# Nanobody mutations against a papain-family protein

The target was a peptidase C1A papain C-terminal domain-containing protein from Clupeocephala.

Target sequence: MCLENGKCLYSVRGKAGYCSDFHILPGGDEGALQAAVASEGPVAVVLNAMLKSFHLSRGGLYNVPNCKAKFINHAVPVVGYGTDAGQDFWLVKNSWGTAWGEEGFIRIARNKNNLCGIASFAVYPTLLFIR

Starting nanobody: QLQLQESGPGLVKPSETLSLTCTVSGGSISSIDSVWGWIRQPPGKGLEWIGHILGLELTRYNPSLENRVTISVDTSKNQFSLKLSSVTAADTAVYYCARGDFKQPGKKHRGQGTLVTVSS

Modelled complex:
């Protein structure tokens, strides 16, 4: 369950789900991405990880305006979202080891005009029924 | 236009590895803005998502299968594949490959499907 205004504690509650298909979100819609992360859990996205500042991240909110949505090149899961000190963010798990970013994660500015293209190409498996 | 065709053995013995290939024609598998997946339908049952790969690199698998499944891409052959290890009779199904289209999110291209029977 995601908490508004600071923390997202996502879990697929102990529901037995049956995944029948995969679902593609409307491109660029950060609201739809937020809703999907909240209801479905981690959502696979493709984003722009091309900038040197992204590669050299050691922590902190990533809010680099030059991270353009046009140049997507790296697929990662968005695992959460939240707000810290008035700044909305996406929590992203990267595959570059735990020495990169914040223990292998990065917080990317959310609701900043689809920064890094984070909402451009999002997909998750569809849960059709719960046992 | 875009066409997907499953190929591979129709009969697999228990405990062996089921291996299928999806050949893509009328389009390129190299698009980073595409999702490619495998879905199956056991006889008399509903569809079951096996897994998918996004951006040629990020795989996600059905948790019920994740210890036995691998999806991979061969861009030089314009193909992607499914390997499902340690099969049992419960893995008997029609297997489909599919492509999701981010420009038309409700639309998916699926192959015709191929029946794989697991039998001793």
């Amino acid at each position: 369950m995601c908490l508004e205004n600071g923390k997202c504690l996502y879990s697929v509650r102990g529901k037995a789900g049956y995944c029948s298909d995969f679902h593609i979100l409307p491109g660029g819609d950060e609201g739809a991405l937020q809703a999907a992360v909240a209801s479905e859990g981690p959502v696979a996205v493709v984003l722009n990880a091309m900038l040197k500042s992204f590669h050299l991240s050691r922590g902190g909110l990533y809010n680099v305006p030059n991270c353009k949505a046009k140049f997507i090149n790296h697929a990662v899961p968005v695992v959460g979202y939240g707000t810290d000190a008035g700044q909305d963010f996406w929590l992203v798990k990267n595959s570059w080891g735990t020495a990169w970013g914040e223990e292998g994660f990065i917080r990317i500015a959310r609701n900043k005009n689809n920064l890094c293209g984070i909402a451009s190409f999002a997909v998750y498996p569809t849960l059709l029924f719960i046992r | 236009q875009l066409q997907l065709q499953e190929s591979g053995p129709g009969l697999v013995k228990p405990s062996e590895t089921l291996s299928l290939t999806c050949t893509v024609s009328g389009g390129s598998i190299s698009s980073i803005d595409s999702v490619w997946g495998w879905i199956r339908q056991p006889p008399g049952k509903g569809l079951e998502w096996i897994g998918h790969i996004l951006g040629l690199e990020l795989t996600r698998y059905n948790p019920s299968l994740e210890n036995r499944v691998t999806i991979s891409v061969d861009t030089s052959k314009n193909q992607f594949s499914l390997k499902l290890s340690s099969v049992t009779a419960a893995d008997t199904a029609v297997y489909y490959c599919a492509r999701g289209d981010f420009k038309q999110p409700g639309k998916k291209h699926r192959g015709q499907g191929t029946l794989v029977t697991v039998s001793s």

All structures and effects came from computing and comparing predicted complexes, not from measurement.

## CDR3 and CDR2 beside target F121

The first mutant carried F102Y in the binder's CDR3, where the phenylalanine had rested against target I24, F121 and A122. It was predicted to bind better and became the reference, the design on which further mutations were built and judged. Y102 touched target I72 and F121, and binder V35 and L54 also reached F121, although D33 lost it. The added hydroxyl may have nudged the ring into a position that improved packing nearby.

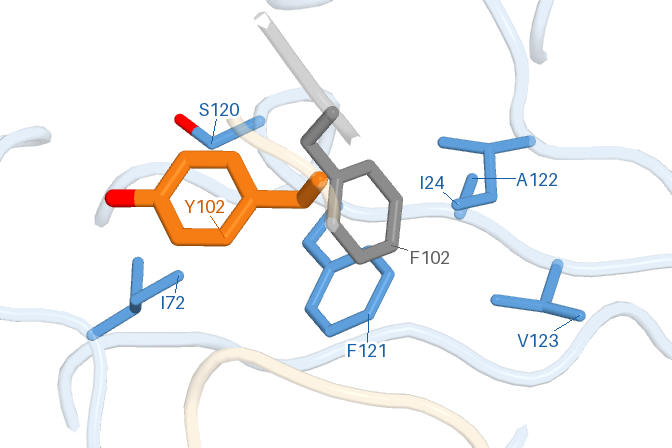
F102Y near target I24, I72, F121 and A122, with the old side chain gray, the new one orange and target residues blue. Only one of the repeated predictions is pictured each time, with dashes for its possible hydrogen bonds; the text counts only contacts that most of the models share.

L54F enlarged a CDR2 leucine lying against target A44, V45, V46, F121 and V123. The mutation was predicted to diminish binding sharply. No reliable complex emerged, perhaps because this hydrophobic patch had no room for a rigid ring.

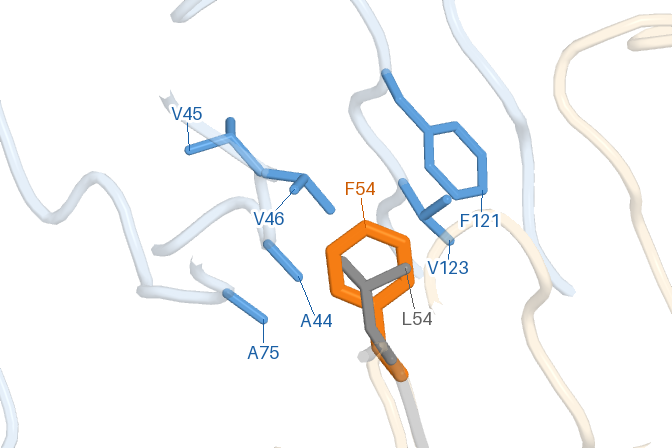
L54F among target A44, V45, V46, F121 and V123.

## CDR1

I32Q and G37M came together. Binder I32 had contacted target V46 and N73, while G37 had only grazed target F22. This mutant was expected to be a much weaker binder, and its placement was uncertain. Either a polar amide beside V46 or new bulk near F22 could have been responsible.

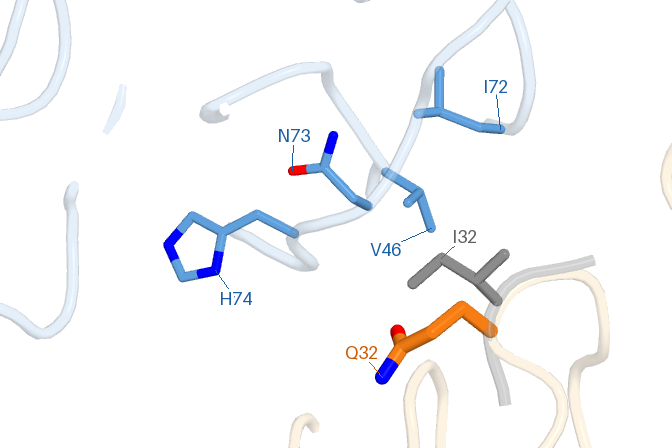
I32Q beside target V46, I72, N73 and H74.

D33Y replaced an aspartate that had hardly reached target F121. Predicted binding stayed about the same, so the reference was kept. The tyrosine leaned on target I72, a contact that apparently added little.

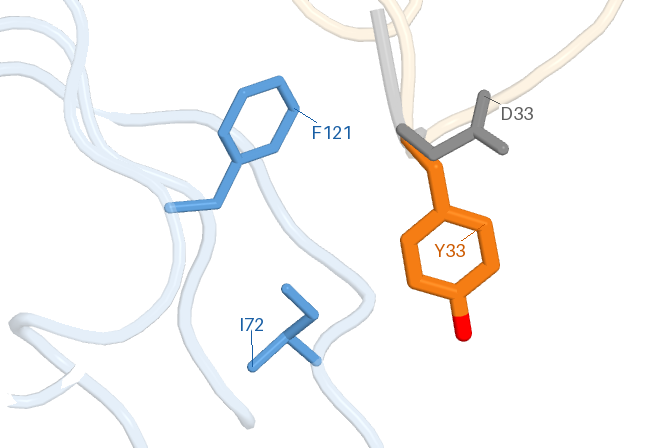
D33Y with target I72 and F121.

The next mutant paired V35A with G37S. Binder V35 had sat among target F22, I24, F121 and V123, with G37 just brushing F22. The pair was predicted to bind far worse and yielded no dependable pose. Alanine may have left a hydrophobic gap, or serine may have crowded F22; the two effects could not be separated.

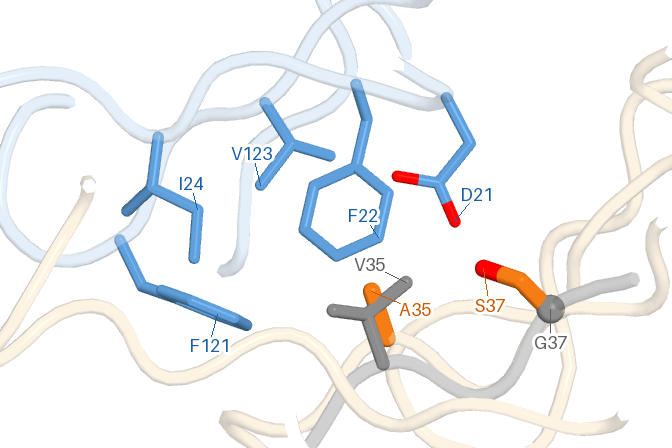
V35A and G37S near target F22, I24, F121 and V123.

## CDR3 facing target F22 and I24

G100A added a methyl group to a glycine that had skimmed target F22 and I24. It left predicted binding essentially unchanged and was not kept. Binder A100 and Y102 both gained contact with target I24, and framework R110 formed a salt bridge to target D21, without evident benefit.

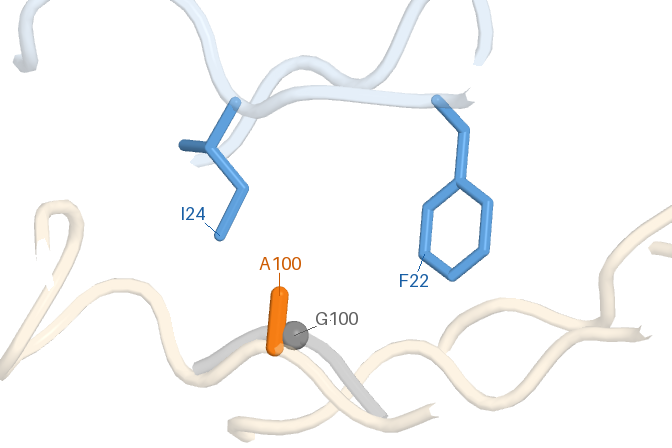
G100A beside target F22 and I24.

G100Y put an aromatic ring at the same lightly contacting position. A far weaker binder was expected. The mutant could not be placed reliably, which suggested that a space able to take a methyl group could not take a ring.

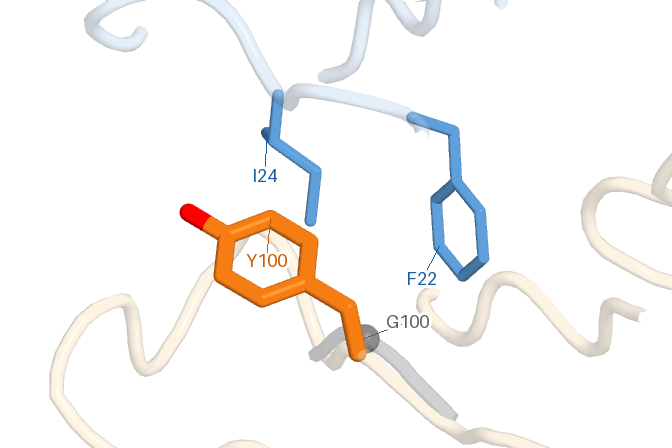
G100Y laid onto the reference pose, with target F22 and I24.

G100I set a branched aliphatic side chain in place of that glycine near target F22 and I24. It was predicted to diminish binding greatly, again with no trustworthy complex. Together, the substitutions pointed to a size limit, imposed either by the target surface or by the loop's shape.

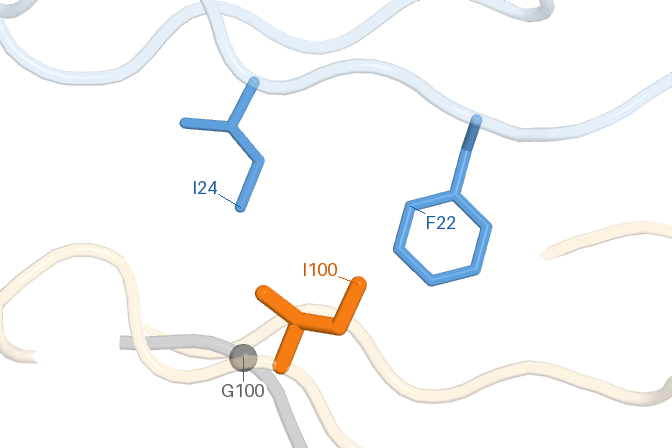
G100I next to target F22 and I24.

## CDR1 and CDR2 along target P42–V46 and I72–P77

I32V shortened the CDR1 isoleucine that had touched target V46 and N73. The mutant was predicted to bind about as well as the reference, which stayed in place. V32 only brushed target V46, I72, N73 and F121, while binder R110 gained a salt bridge to target D21. Close packing at position 32 seemed dispensable.

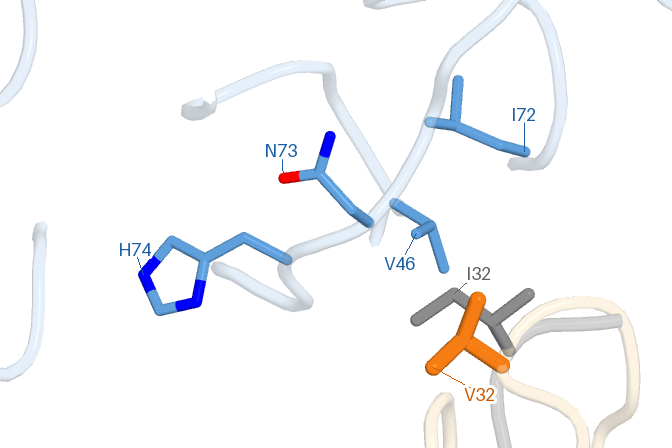
I32V near target V46, I72 and N73.

R60Y exchanged a CDR2 arginine that had made only glancing contact with target P42 and A44. The result was expected to be a weaker binder. Y60 met target M1 and A44, but binder E57 lost both its packing against target A75 and its hydrogen bond to that backbone. Accommodating the ring may have pulled the neighboring loop out of position.

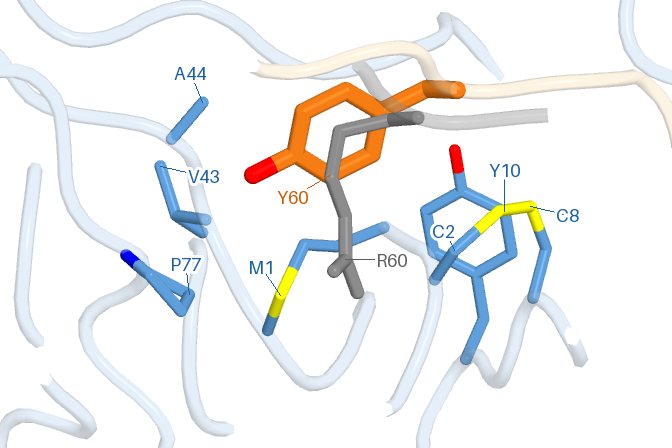
R60Y with target M1, A44 and P77.

L58G removed a CDR2 side chain nestled among target A44, A75, V76 and P77. Binding was predicted to fall steeply, and no convincing pose remained. Glycine probably left this hydrophobic surface uncovered and may also have loosened the loop.

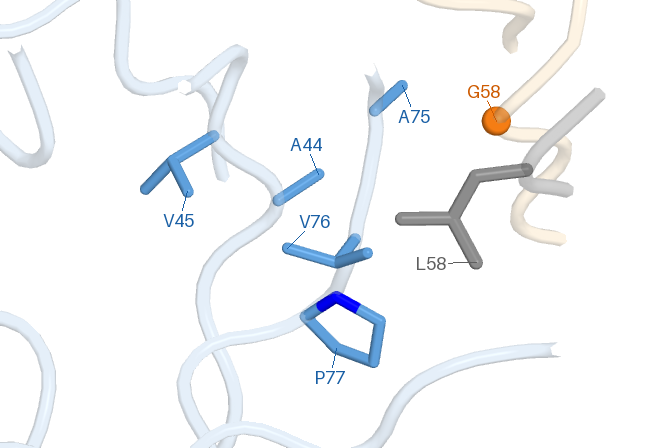
L58G against target A44, A75, V76 and P77.

G55N and R60M were combined in CDR2. Binder G55 had made no consistent target contact, and R60 had scarcely reached target P42 and A44. The pair was predicted to boost binding, and this mutant became the reference. N55 hydrogen-bonded to the backbone of target N73, while M60 settled onto P42 and A44. Binder Y102 gained target I24, and binder I32 lost target V46 and N73. The new hydrogen bond, the flexible nonpolar methionine or both could have supplied the gain.

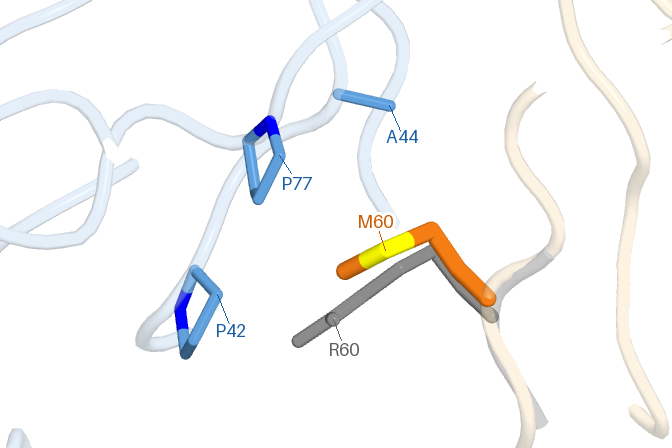
R60M beside target P42, A44 and P77.

## CDR1 and CDR2 around target F22, F121 and V123

G37F placed a ring on the CDR1 glycine that had lightly touched target F22. This mutant was predicted to bind much worse. F37 did contact target F22 and V123, but the nanobody shifted: binder V35 lost F22, and framework W49 lost its backbone hydrogen bond to target C19. The ring probably made room for itself at the expense of existing contacts.

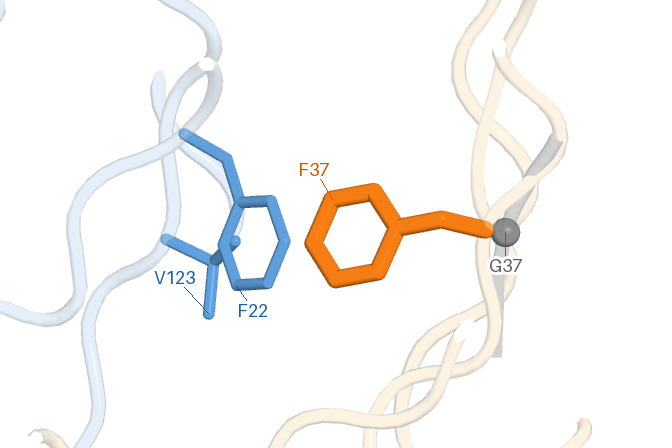
G37F near target F22 and V123, with the reference binder laid onto the mutant's pose.

S34P altered a CDR1 serine at the fringe of target F121. The mutation was predicted to diminish binding severely. Proline made similarly faint contact, but binder W49 lost a backbone hydrogen bond to target S20, and binder Y102 left target I24. Proline restricts the backbone and lacks an amide hydrogen, so it may have distorted CDR1 and its neighbors.

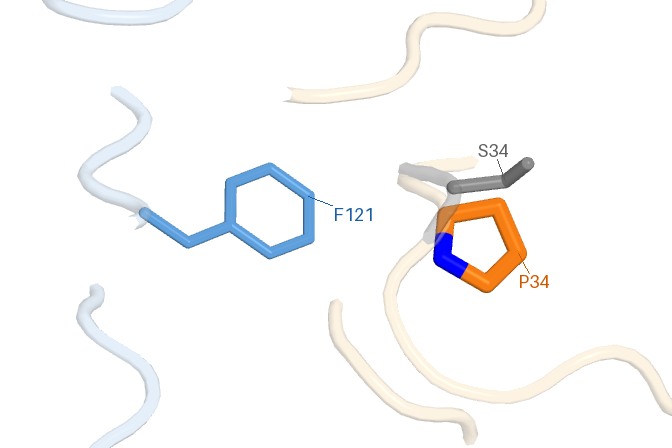
S34P beside target F121.

H52W and M60V changed CDR2 residues that had contacted target V123 and target P42 and A44, respectively. No clear change in binding was predicted, and neither mutation was carried forward. In a shifted pose, W52 covered target F22 and V123, and V60 met target A44, A75, V76 and P77. Binder V35 lost target F22, I24 and V123, so gains and losses may have cancelled.

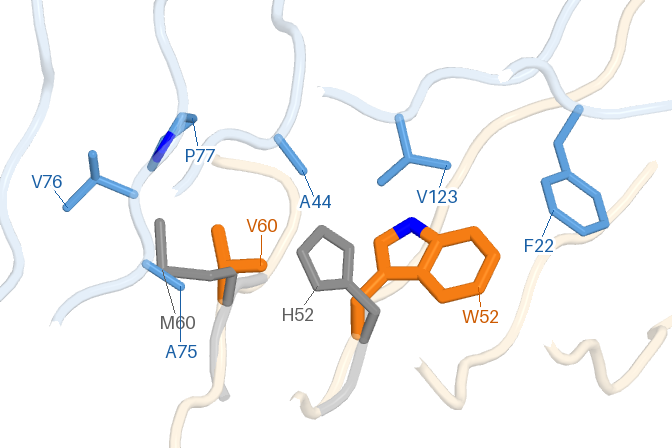
H52W and M60V near target F22, A44, P77 and V123, with the reference binder laid onto the mutant's pose.

V35D introduced a charge where the CDR1 valine had lain among target F22, I24, F121 and V123. The mutant was expected to be a far weaker binder, and no credible complex was found. Burying a carboxylate among nonpolar side chains is costly, and a need for hydrophobic filling here would also fit the earlier mutant containing V35A.

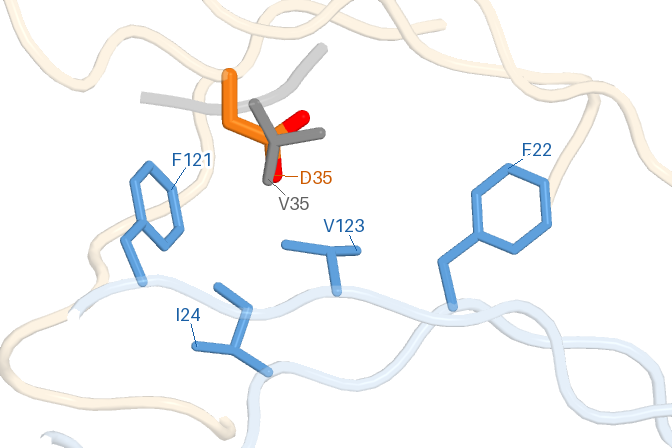
V35D among target F22, I24, F121 and V123.

## CDR2 at target H74

E57R reversed the charge of a glutamate that had lain against target H74 and A75, hydrogen-bonding to H74 and the A75 backbone. Much worse binding was predicted, with the pose left unresolved. Arginine is longer and donates hydrogen bonds where glutamate accepts them, so it probably could not serve the same partners.

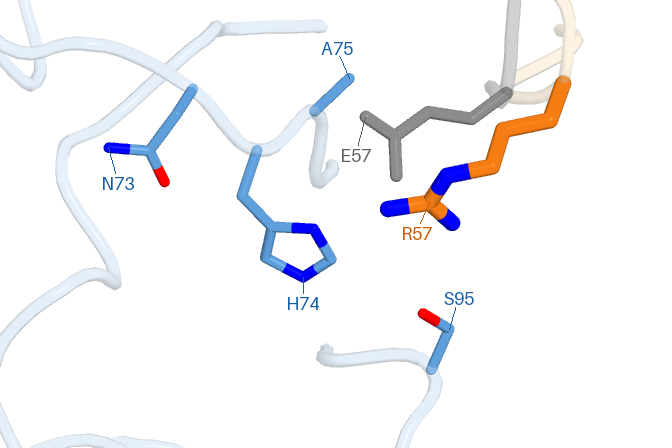
E57R laid onto the reference pose, with target N73, H74, A75 and S95.

## CDR3 between target I24 and F121

Y102F restored the starting phenylalanine where tyrosine had touched target I24, I72 and F121. It was predicted to boost binding and gave the new reference. The pose shifted, and F102 lay against target I24, F121, A122 and V123. Binder I32 regained target V46, although the losses included binder W49's backbone hydrogen bond to target C19. Since tyrosine had been favored before G55N and R60M arrived, the preferred ring apparently depended on how CDR2 seated the nanobody.

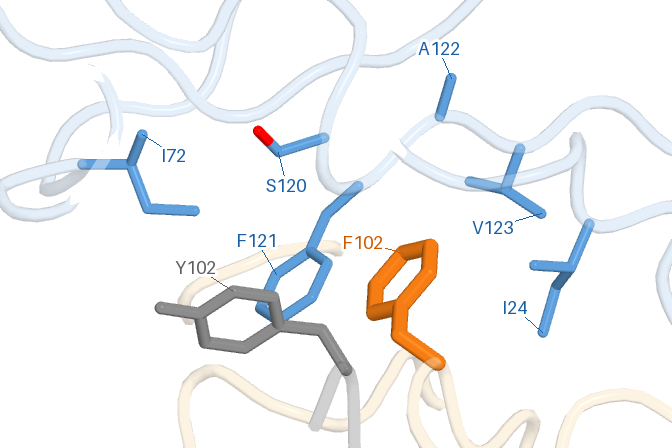
Y102F near target I24, I72, F121, A122 and V123.

## The whole interface

The Y102F mutant was the best design overall. It differed from the start only by G55N and R60M, yet was predicted to bind far better, with a confidently modelled interface.

Final nanobody: QLQLQESGPGLVKPSETLSLTCTVSGGSISSIDSVWGWIRQPPGKGLEWIGHILNLELTMYNPSLENRVTISVDTSKNQFSLKLSSVTAADTAVYYCARGDFKQPGKKHRGQGTLVTVSS

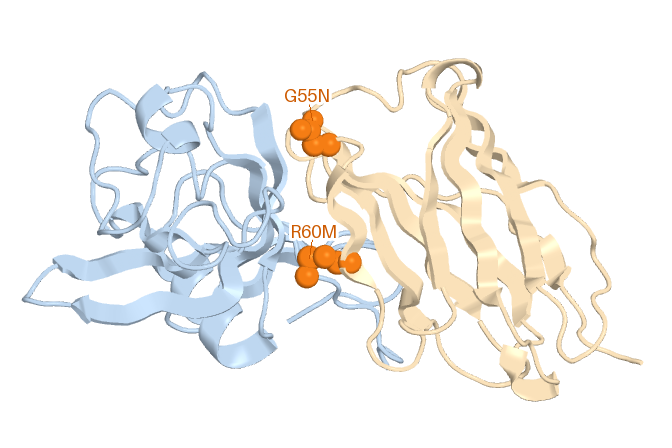
The final complex, with the target pale blue, the binder pale orange and side chains that differ from the start as orange spheres.

The predictions favored a binder that covered two largely hydrophobic target patches. Around target F22, I24, F121 and V123, that meant valine at binder position 35 and an aromatic ring at 102, phenylalanine in the final setting. Along target A44–V46 and A75–P77, it meant leucines at 54 and 58. Binder E57 supplied hydrogen bonds to target H74 and A75. Polar N55, bonding to the target N73 backbone, and flexible M60, on target P42 and A44, were favored as a pair.

The predictions tolerated I32V, D33Y and G100A. They disfavored bulk at binder positions 37 and 100, phenylalanine at 54, tyrosine at 60, proline at 34, a negative charge at 35, charge reversal at 57 and loss of the side chain at 58.